# Substitutions in a nanobody against a RecA/RadA recombinase

The target is a RecA/RadA recombinase from Alphaproteobacteria, or possibly one domain of it.

Target sequence: MAKNFIQPGDTITVPAPADVVSGAVVLVGKLFGVANFDAKSGEDVEISTKGVFTLPKTSAQAWTVGAAVYWDATNSEVTTTSTSNTLIGHAVAAAANPSATGTVRLSI

Starting nanobody: EVQLVESGGGLVQPGGSLTLSCAASGFTFSPSVMAWYRQAPGKKRELVAGIVPSGRTDYMDSVKGRFTISRDNAKNSVYLQMNSLRAEDTAVYYCATILRYDSPDGEIVVRQDLWGQGTLVTVSS

A model of the two together, with the target as the first chain:
Amino acid sequence: MAKNFIQPGDTITVPAPADVVSGAVVLVGKLFGVANFDAKSGEDVEISTKGVFTLPKTSAQAWTVGAAVYWDATNSEVTTTSTSNTLIGHAVAAAANPSATGTVRLSI
Amino acid sequence: EVQLVESGGGLVQPGGSLTLSCAASGFTFSPSVMAWYRQAPGKKRELVAGIVPSGRTDYMDSVKGRFTISRDNAKNSVYLQMNSLRAEDTAVYYCATILRYDSPDGEIVVRQDLWGQGTLVTVSS
Repeated sequence: MAKNFIQPGDTITVPAPADVVSGAVVLVGKLFGVANFDAKSGEDVEISTKGVFTLPKTSAQAWTVGAAVYWDATNSEVTTTSTSNTLIGHAVAAAANPSATGTVRLSI
Repeated sequence: EVQLVESGGGLVQPGGSLTLSCAASGFTFSPSVMAWYRQAPGKKRELVAGIVPSGRTDYMDSVKGRFTISRDNAKNSVYLQMNSLRAEDTAVYYCATILRYDSPDGEIVVRQDLWGQGTLVTVSS
């Protein structure tokens, strides 16, 4: 174990910037995670930076397995459109056009 | 606090029209995603139409060309204009949103699916 090792990093703890519920997307700068538990504003919340999650997606967009997906901060949704959006991972299941959500493996 | 109140449902004959309204309060409306879902008896709730803050609208295939979603940010309201109604459009229609919080240090999205109580649309001869 390296002397500068702190923790595995697949979950991290941040002060909740607002009330959050389990499954909420938490984005602090470019740090993207999914809240593991409910927390009140100012309380510590553990967020997952790895894992497979159901997230809101651009509804008129079909996904194929393995597609790179990005967070669209303007529309609060996951999209396959890379322009002006932040890569967050890959689709692990197909999604229909239209569909409200897609299944994403986070690779931050 | 956060409320979505649907109205405009009713009984209508096939080929008829209805306009559903959803009044929103208790959150910042203009940056929010708004949507209409419906649930017929014995079926799962399905996405009918959505409108995102950028103005993009999306529709399920069976309603495209017949239904129009719109929003009025000054009135904190979202609408669903339903034309050429069919028997299969019979359902409880729900207004929905994804709640969002922004901070000066970065975007923070608090995802909580909020639903109204629903308004019943019945299409029957």

The target's site combines strands, which carry Val25, Leu27, Pro56, Trp71, Ser76 and Glu77, with loops around Pro17, Ser59 and Asn75. All structures and binding effects described here are inferred by computation rather than measured.

Numbering runs sequentially along each chain and follows no antibody scheme. Target residues are always marked as such, and all others belong to the binder, whose three binding loops are CDR1, CDR2 and CDR3. Each trial modifies the incumbent, the best design so far.

## Trial 1

After Gln112 to Leu, does the nanobody bind the target more or less avidly?

Prediction: Less avidly, it seems. Gln112, in CDR3, rests against target Val21. Leucine might seem a natural partner for valine, but the variant has no reliably modelled pose, so contacts cannot explain the loss. The starting design remains the incumbent.

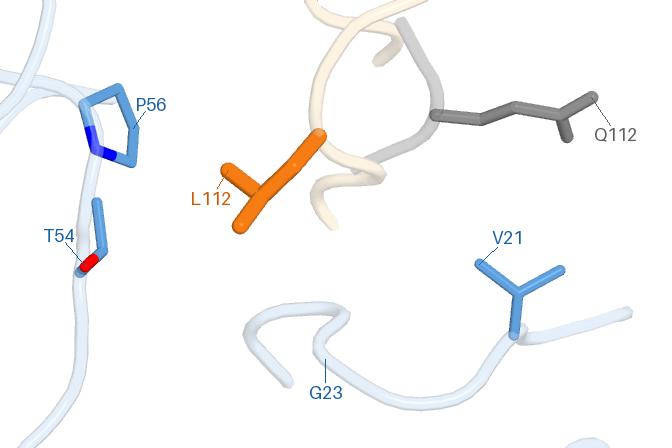
Gln112 to Leu, with the old side chain gray, the new one orange, and target Val21, Gly23, Thr54 and Pro56 blue. Each close-up shows one of several predicted models, with close polar atoms joined by dashes; a bond that most other predictions lack is treated as absent in the text.

## Trial 2

Claim: the variant combining Arg56 to Thr, Arg100 to Val and Glu107 to Val binds better than the incumbent. Agree or disagree?

Prediction: Disagree; it is expected to bind worse. Arg56, in CDR2, forms a salt bridge with target Glu77. In CDR3, Arg100 hydrogen-bonds to target Ser76 and the backbone of target Ala73, while Glu107 grazes target Leu27 and Val28. The variant cannot be placed with confidence. Losing the arginines' polar contacts is a plausible cause, but no substitution is isolated, and none is kept.

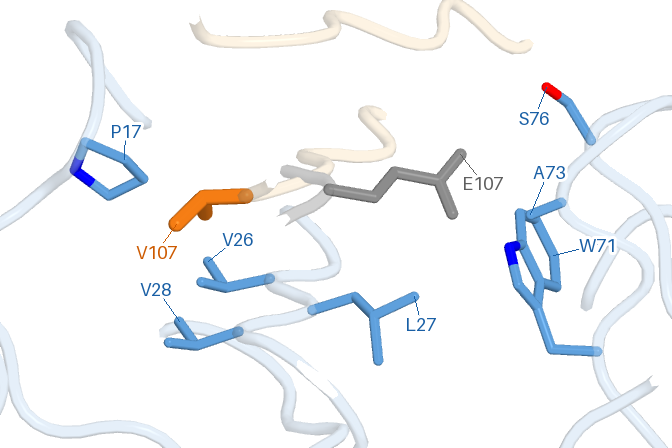
Glu107 to Val, with target residues including Pro17, Leu27 and Val28.

## Trial 3

Is a variant with Asp58 to Thr, Val109 to Tyr and Arg111 to Phe expected to keep, gain or lose binding?

Prediction: Likely to gain binding, by a large margin. In CDR3, Val109 only brushes the target strand from Ala24 to Val26, whereas Tyr109 lies against target Leu27 and pairs backbones with it. Arg111 contacts target Pro56; Phe111 instead makes a backbone hydrogen bond with target Val25 and nestles among target Val25, Leu27, Trp71, Ala73 and Ser76. Ile98 and Ile108 also gain contacts.

Against this, Thr58 in CDR2 lacks the aspartate's hydrogen bond to target Ser59, and Arg100 loses its bond to target Ser76. Strand pairing and burial of nonpolar surface probably outweigh these losses, though this trial cannot apportion the credit. All three substitutions enter the incumbent.

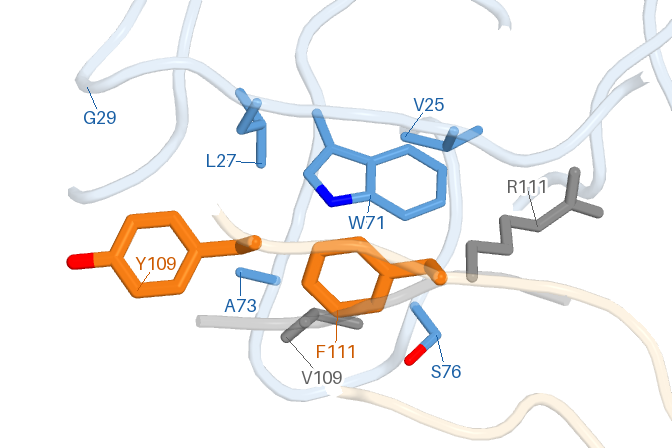
Arg111 to Phe and Val109 to Tyr near target Val25, Leu27 and Trp71, with the old binder laid onto the new pose.

## Trial 4

Would you expect Phe111 to Asp to destabilise the complex?

Prediction: Yes, it is likely to be greatly destabilised. No dependable pose emerges. Aspartate removes the ring that covers target Val25, Leu27 and Trp71, and its charge is presumably costly to bury there. Phe111 stays.

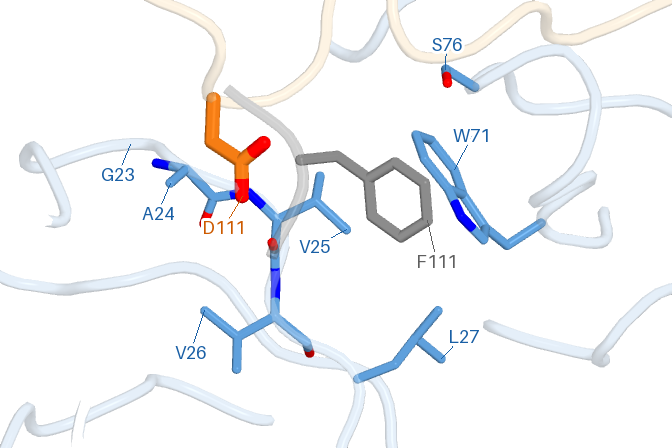
Phe111 to Asp near target Val25, Leu27 and Trp71, with the variant laid onto the earlier pose.

## Trial 5

After Thr58 to Asp, does the nanobody bind more or less avidly?

Prediction: More avidly, it seems. Threonine skims target Ser59, and aspartate skims target Ser59 and Ala60 without recovering its earlier hydrogen bond, so the contacts hardly explain the gain. The reversal does suggest that the benefit in trial 3 comes from the CDR3 pair. Asp58 is carried forward.

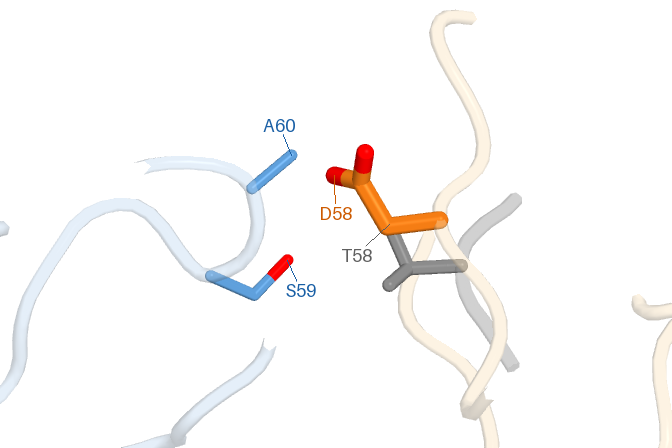
Thr58 to Asp beside target Ser59 and Ala60.

## Trial 6

Claim: the Arg100 to Trp variant is a better binder than the incumbent. Agree or disagree?

Prediction: Disagree; it is modelled to bind far worse. Arg100 now has only a glancing contact with target Ala73, and tryptophan finds no lasting partner. Elsewhere, Tyr37 gains contact with target Ala100 and Asp58 bonds to target Ser59. These changes do not account for so large a loss. Arg100 stays.

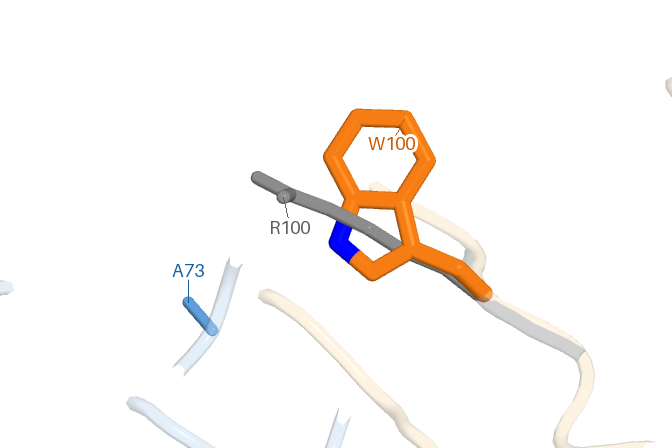
Arg100 to Trp, shown with target Ala73.

## Trial 7

Should the Phe111 to Asn variant be expected to keep, gain or lose binding?

Prediction: Likely to lose a great deal. Asparagine keeps the backbone bond with target Val25 and adds a hydrogen bond to target Ser76, while Tyr109 gains one to target Trp71. The ring's broad packing disappears, however, and extra polar bonds apparently cannot replace it. The incumbent is unchanged.

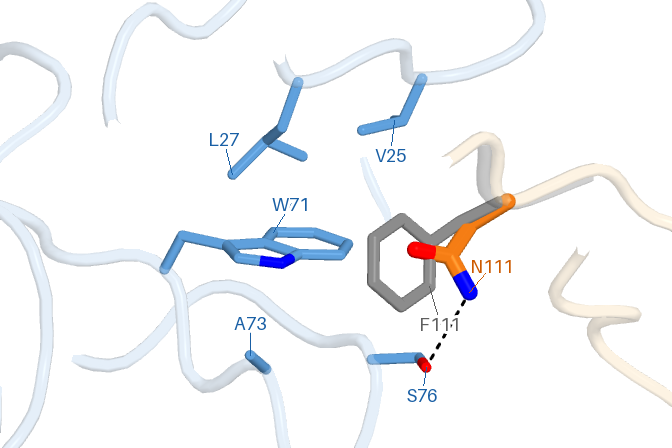
Phe111 to Asn among target Val25, Leu27, Trp71, Ala73 and Ser76.

## Trial 8

Would you expect Glu107 to Ile to destabilise the complex?

Prediction: No, the complex is likely stabilised. Glu107 pairs its backbone with target Gly29, whereas Ile107 pairs with target Leu27 and also packs against it. A nonpolar side chain plausibly suits that leucine better than a carboxylate does.

The pose shifts as well. Tyr109 now occupies the patch by target Trp71, and Phe111 moves to target Val25, Leu55 and Pro56. Ser54 gains hydrogen bonds to target Asn75, and Arg100 to the backbone of target Ala73, while Val33, Ile98 and Tyr101 give up some packing. Ile107 joins the incumbent.

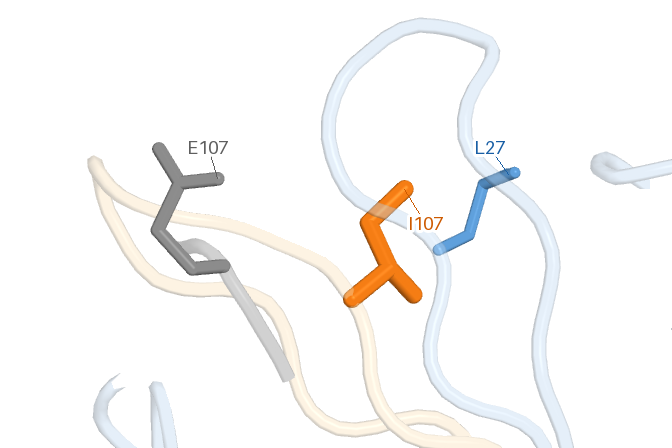
Glu107 to Ile beside target Leu27, with the old binder laid onto the new pose.

## Trial 9

After Ser54 to Arg, Gly106 to Phe and Tyr109 to Ile, does the nanobody bind more or less avidly?

Prediction: Far less avidly, it seems. In the incumbent, Ser54 of CDR2 bonds to target Asn75, Gly106 of CDR3 lightly touches target Pro17, Leu27 and Val28, and Tyr109 covers the patch by target Trp71. The variant's pose is uncertain. Replacing two small residues with bulky ones may crowd the interface, but the three effects cannot be separated. None is kept.

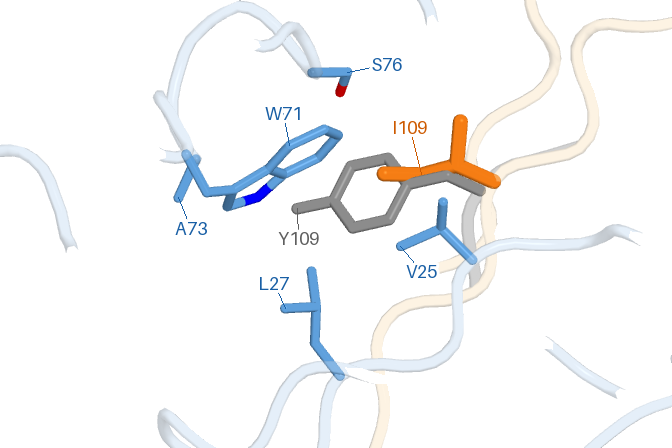
Tyr109 to Ile, with target Val25, Leu27, Trp71, Ala73 and Ser76.

## Trial 10

Claim: the Arg56 to Leu variant binds better than the incumbent. Agree or disagree?

Prediction: Disagree; its computed binding is far worse. Leucine cannot form the salt bridge to target Glu77, and no convincing pose is found. Because this substitution comes alone, it suggests that the charge pair is an important anchor. Arg56 stays.

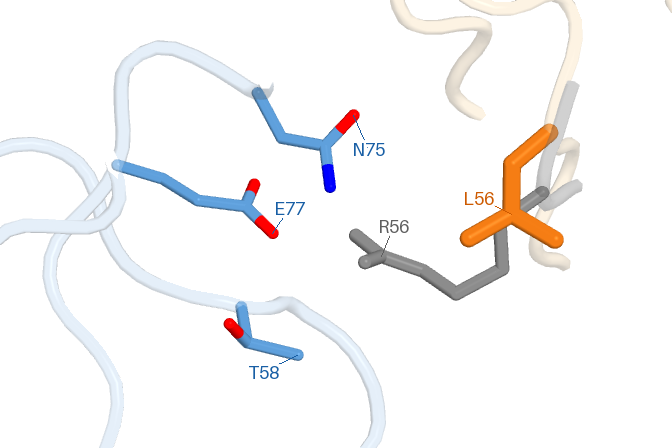
Arg56 to Leu, with target Thr58, Asn75 and Glu77.

## Trial 11

Is the Tyr109 to Val variant expected to keep, gain or lose binding?

Prediction: Likely to keep it. Valine preserves the backbone pairing with target Val25 and contact with target Trp71 and Ser76. It gives up tyrosine's packing against target Val25, Leu27 and Ala73, along with a hydrogen bond to that alanine's backbone, and some packing elsewhere is exchanged. In this pose, backbone pairing may matter more than the ring. With no clear gain, the incumbent retains Tyr109.

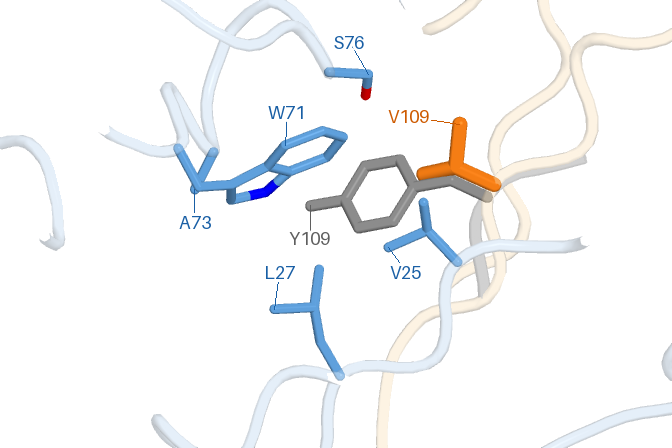
Tyr109 to Val, with target Val25, Leu27, Trp71, Ala73 and Ser76.

## Trial 12

Would you expect Phe111 to Trp to destabilise the complex?

Prediction: Yes, probably severely. Phenylalanine fits against target Val25, Leu55 and Pro56, whereas tryptophan lies on target Val20, Val21 and Ala24 in a shifted pose. Ile107 loses its backbone pairing with target Leu27, and Ser103 its bond to the backbone of target Pro17. The larger ring seems not to fit the same space, so aromatic character alone is insufficient. Phe111 stays.

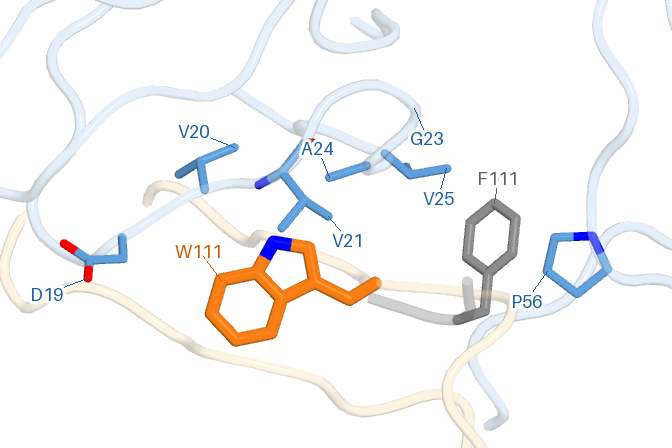
Phe111 to Trp, with target residues including Val20, Val21, Ala24, Val25 and Pro56.

## Trial 13

After Pro53 to Asn, does the nanobody bind more or less avidly?

Prediction: Less avidly, it seems. Pro53, in CDR2, leans on target Asn75, while asparagine hydrogen-bonds to the backbone of target Thr74. Ser32 gains a bond to target Ser76, but Ser103 lets go of target Pro17, and Gln112 of target Gly23. Proline's rigidity and packing may be worth more than the new bonds. Pro53 is retained.

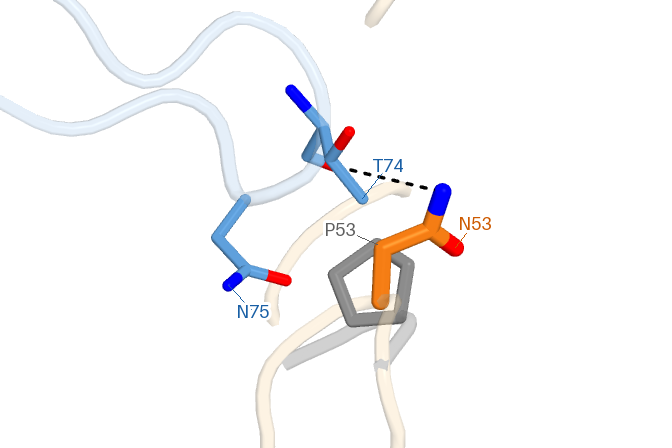
Pro53 to Asn beside target Thr74 and Asn75.

## Trial 14

Claim: the Phe111 to Thr variant is a better binder than the incumbent. Agree or disagree?

Prediction: Disagree; it is expected to bind far worse. Threonine loses the packing against target Val25, Leu55 and Pro56 and merely grazes target Val21 and Ala24. The pose shifts, and Ile107 again loses its pairing with target Leu27. Threonine is probably too small and polar to fill the ring's place. The incumbent stands.

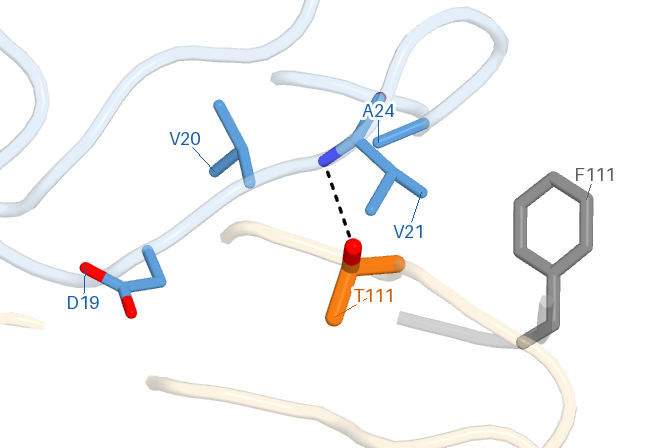
Phe111 to Thr near target Asp19, Val20, Val21 and Ala24, with the old binder laid onto the new pose.

## Trial 15

Should a variant with Ser54 to Met, Arg56 to Tyr and Phe111 to Trp keep, gain or lose binding?

Prediction: Likely to lose binding heavily. The substitutions remove the hydroxyl facing target Asn75 and the charge facing target Glu77, and enlarge the ring beside target Pro56. No trustworthy pose results. Trials 10 and 12 make positions 56 and 111 reasonable suspects, while the share of Met54 is unknown. None is adopted.

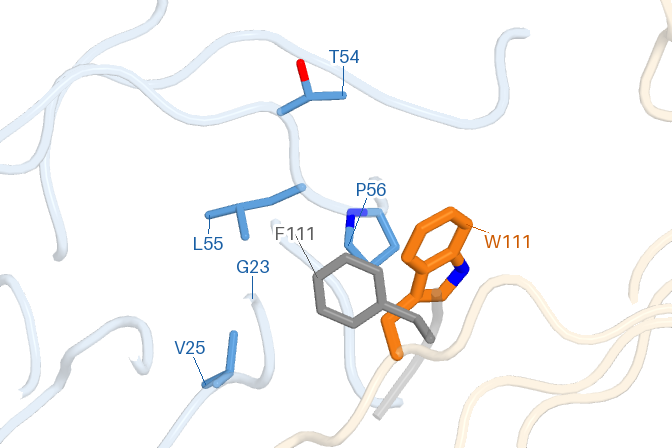
Phe111 to Trp near target Val25, Leu55 and Pro56, with the variant laid onto the earlier pose.

## Trial 16

Would you expect Arg56 to Lys, Ile98 to Phe and Ile108 to Met together to destabilise the complex?

Prediction: Yes, it is likely to be greatly destabilised. Arg56 pairs with target Glu77, while in CDR3 Ile98 meets target Pro56 and Ile108 meets target Pro17, Ala18 and Val20. Each replacement conserves charge or nonpolar character, yet the variant has no settled pose. Shape therefore seems to matter at one or more of these positions. The incumbent stands.

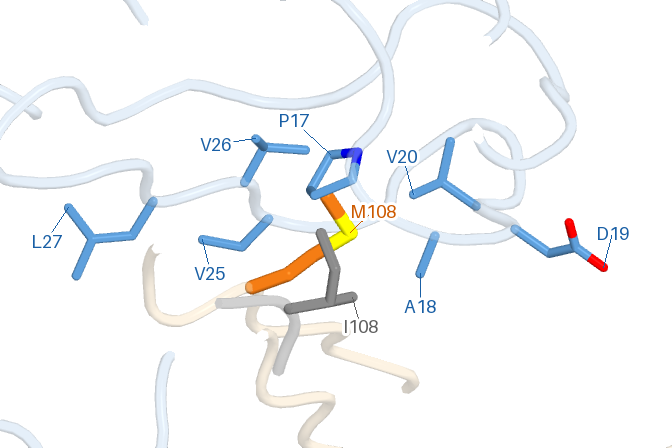
Ile108 to Met, with target residues including Pro17, Ala18 and Val20.

## Trial 17

After Asp105 to Tyr, Ile107 to Tyr and Ile108 to Gly, does the nanobody bind more or less avidly?

Prediction: Far less avidly, it seems. In CDR3, Tyr105 loses the aspartate's contact with target Pro17, and Gly108 has no side chain to cover target Pro17, Ala18 and Val20. Tyr107 leaves target Leu27 to pack along target Pro15, Ala16 and Pro17, bonding to the backbones of the first two. The pose shifts, and Val52 and Ser54 lose their hold on target Asn75. The new contacts may thus come at the expense of CDR2, though no single substitution can be blamed. None is kept.

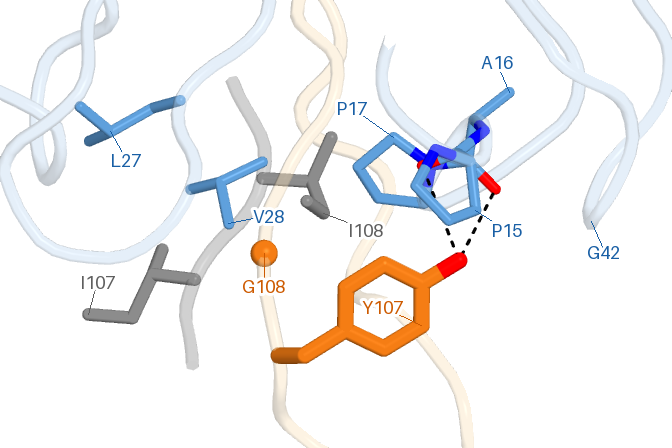
Ile107 to Tyr and Ile108 to Gly near target Pro15, Ala16, Pro17 and Leu27, with the old binder laid onto the new pose.

## Trial 18

Claim: the Val33 to Leu variant binds better than the incumbent. Agree or disagree?

Prediction: Disagree; it is modelled to bind worse. Val33, in CDR1, just reaches target Asn75 and Ser76, and leucine has similarly faint contact with target Asn75 and Glu77. Asp58 and Ile98 even gain packing, so the contacts leave the loss unexplained. Val33 stays.

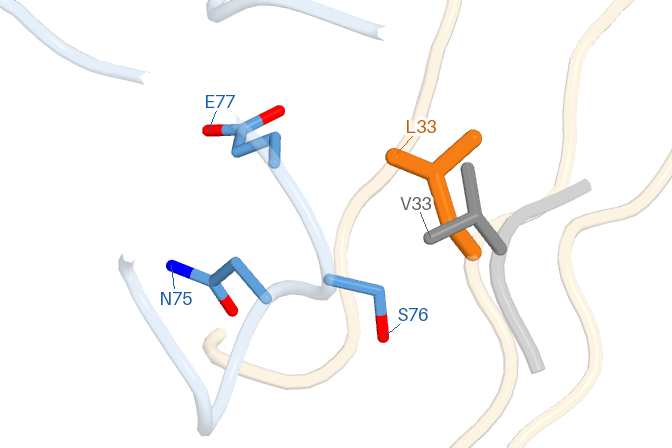
Val33 to Leu, with target Asn75, Ser76 and Glu77.

## The best design

The overall best is the incumbent from trial 8, which is predicted to bind far better than the start and has a confidently modelled interface. It carries Glu107 to Ile, Val109 to Tyr and Arg111 to Phe, with position 58 back at aspartate.

Final sequence: EVQLVESGGGLVQPGGSLTLSCAASGFTFSPSVMAWYRQAPGKKRELVAGIVPSGRTDYMDSVKGRFTISRDNAKNSVYLQMNSLRAEDTAVYYCATILRYDSPDGIIYVFQDLWGQGTLVTVSS

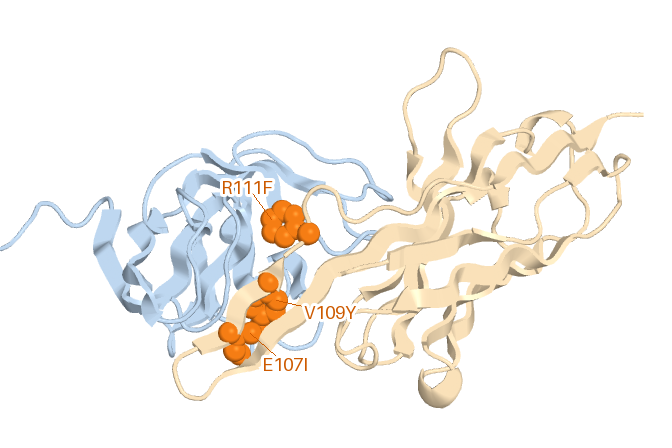
The final complex, with the target pale blue, the binder pale orange and the side chains that differ from the start as orange spheres.

## What this target wants from a binder

The predictions favor a CDR3 that pairs its backbone with target Val25 and Leu27 and covers the nonpolar surface around them. Position 111 is best served by phenylalanine, since Asp, Asn, Thr and Trp all fare far worse. Position 107 prefers isoleucine to glutamate, while position 109 accepts tyrosine or valine, both of which keep the backbone pairing. Ile98 and Ile108 add nonpolar packing, though neither is varied alone.

Beside this surface, the predictions favor Arg56 for its salt bridge to target Glu77, Pro53 against target Asn75, and aspartate over threonine at position 58. Ser54 supplies hydrogen bonds to target Asn75, although its own contribution is not isolated.

They disfavor a nonpolar replacement for Arg56, tryptophan in place of Arg100, and leucine at position 33 or 112. They also caution against trading well-fitted nonpolar packing for additional hydrogen bonds.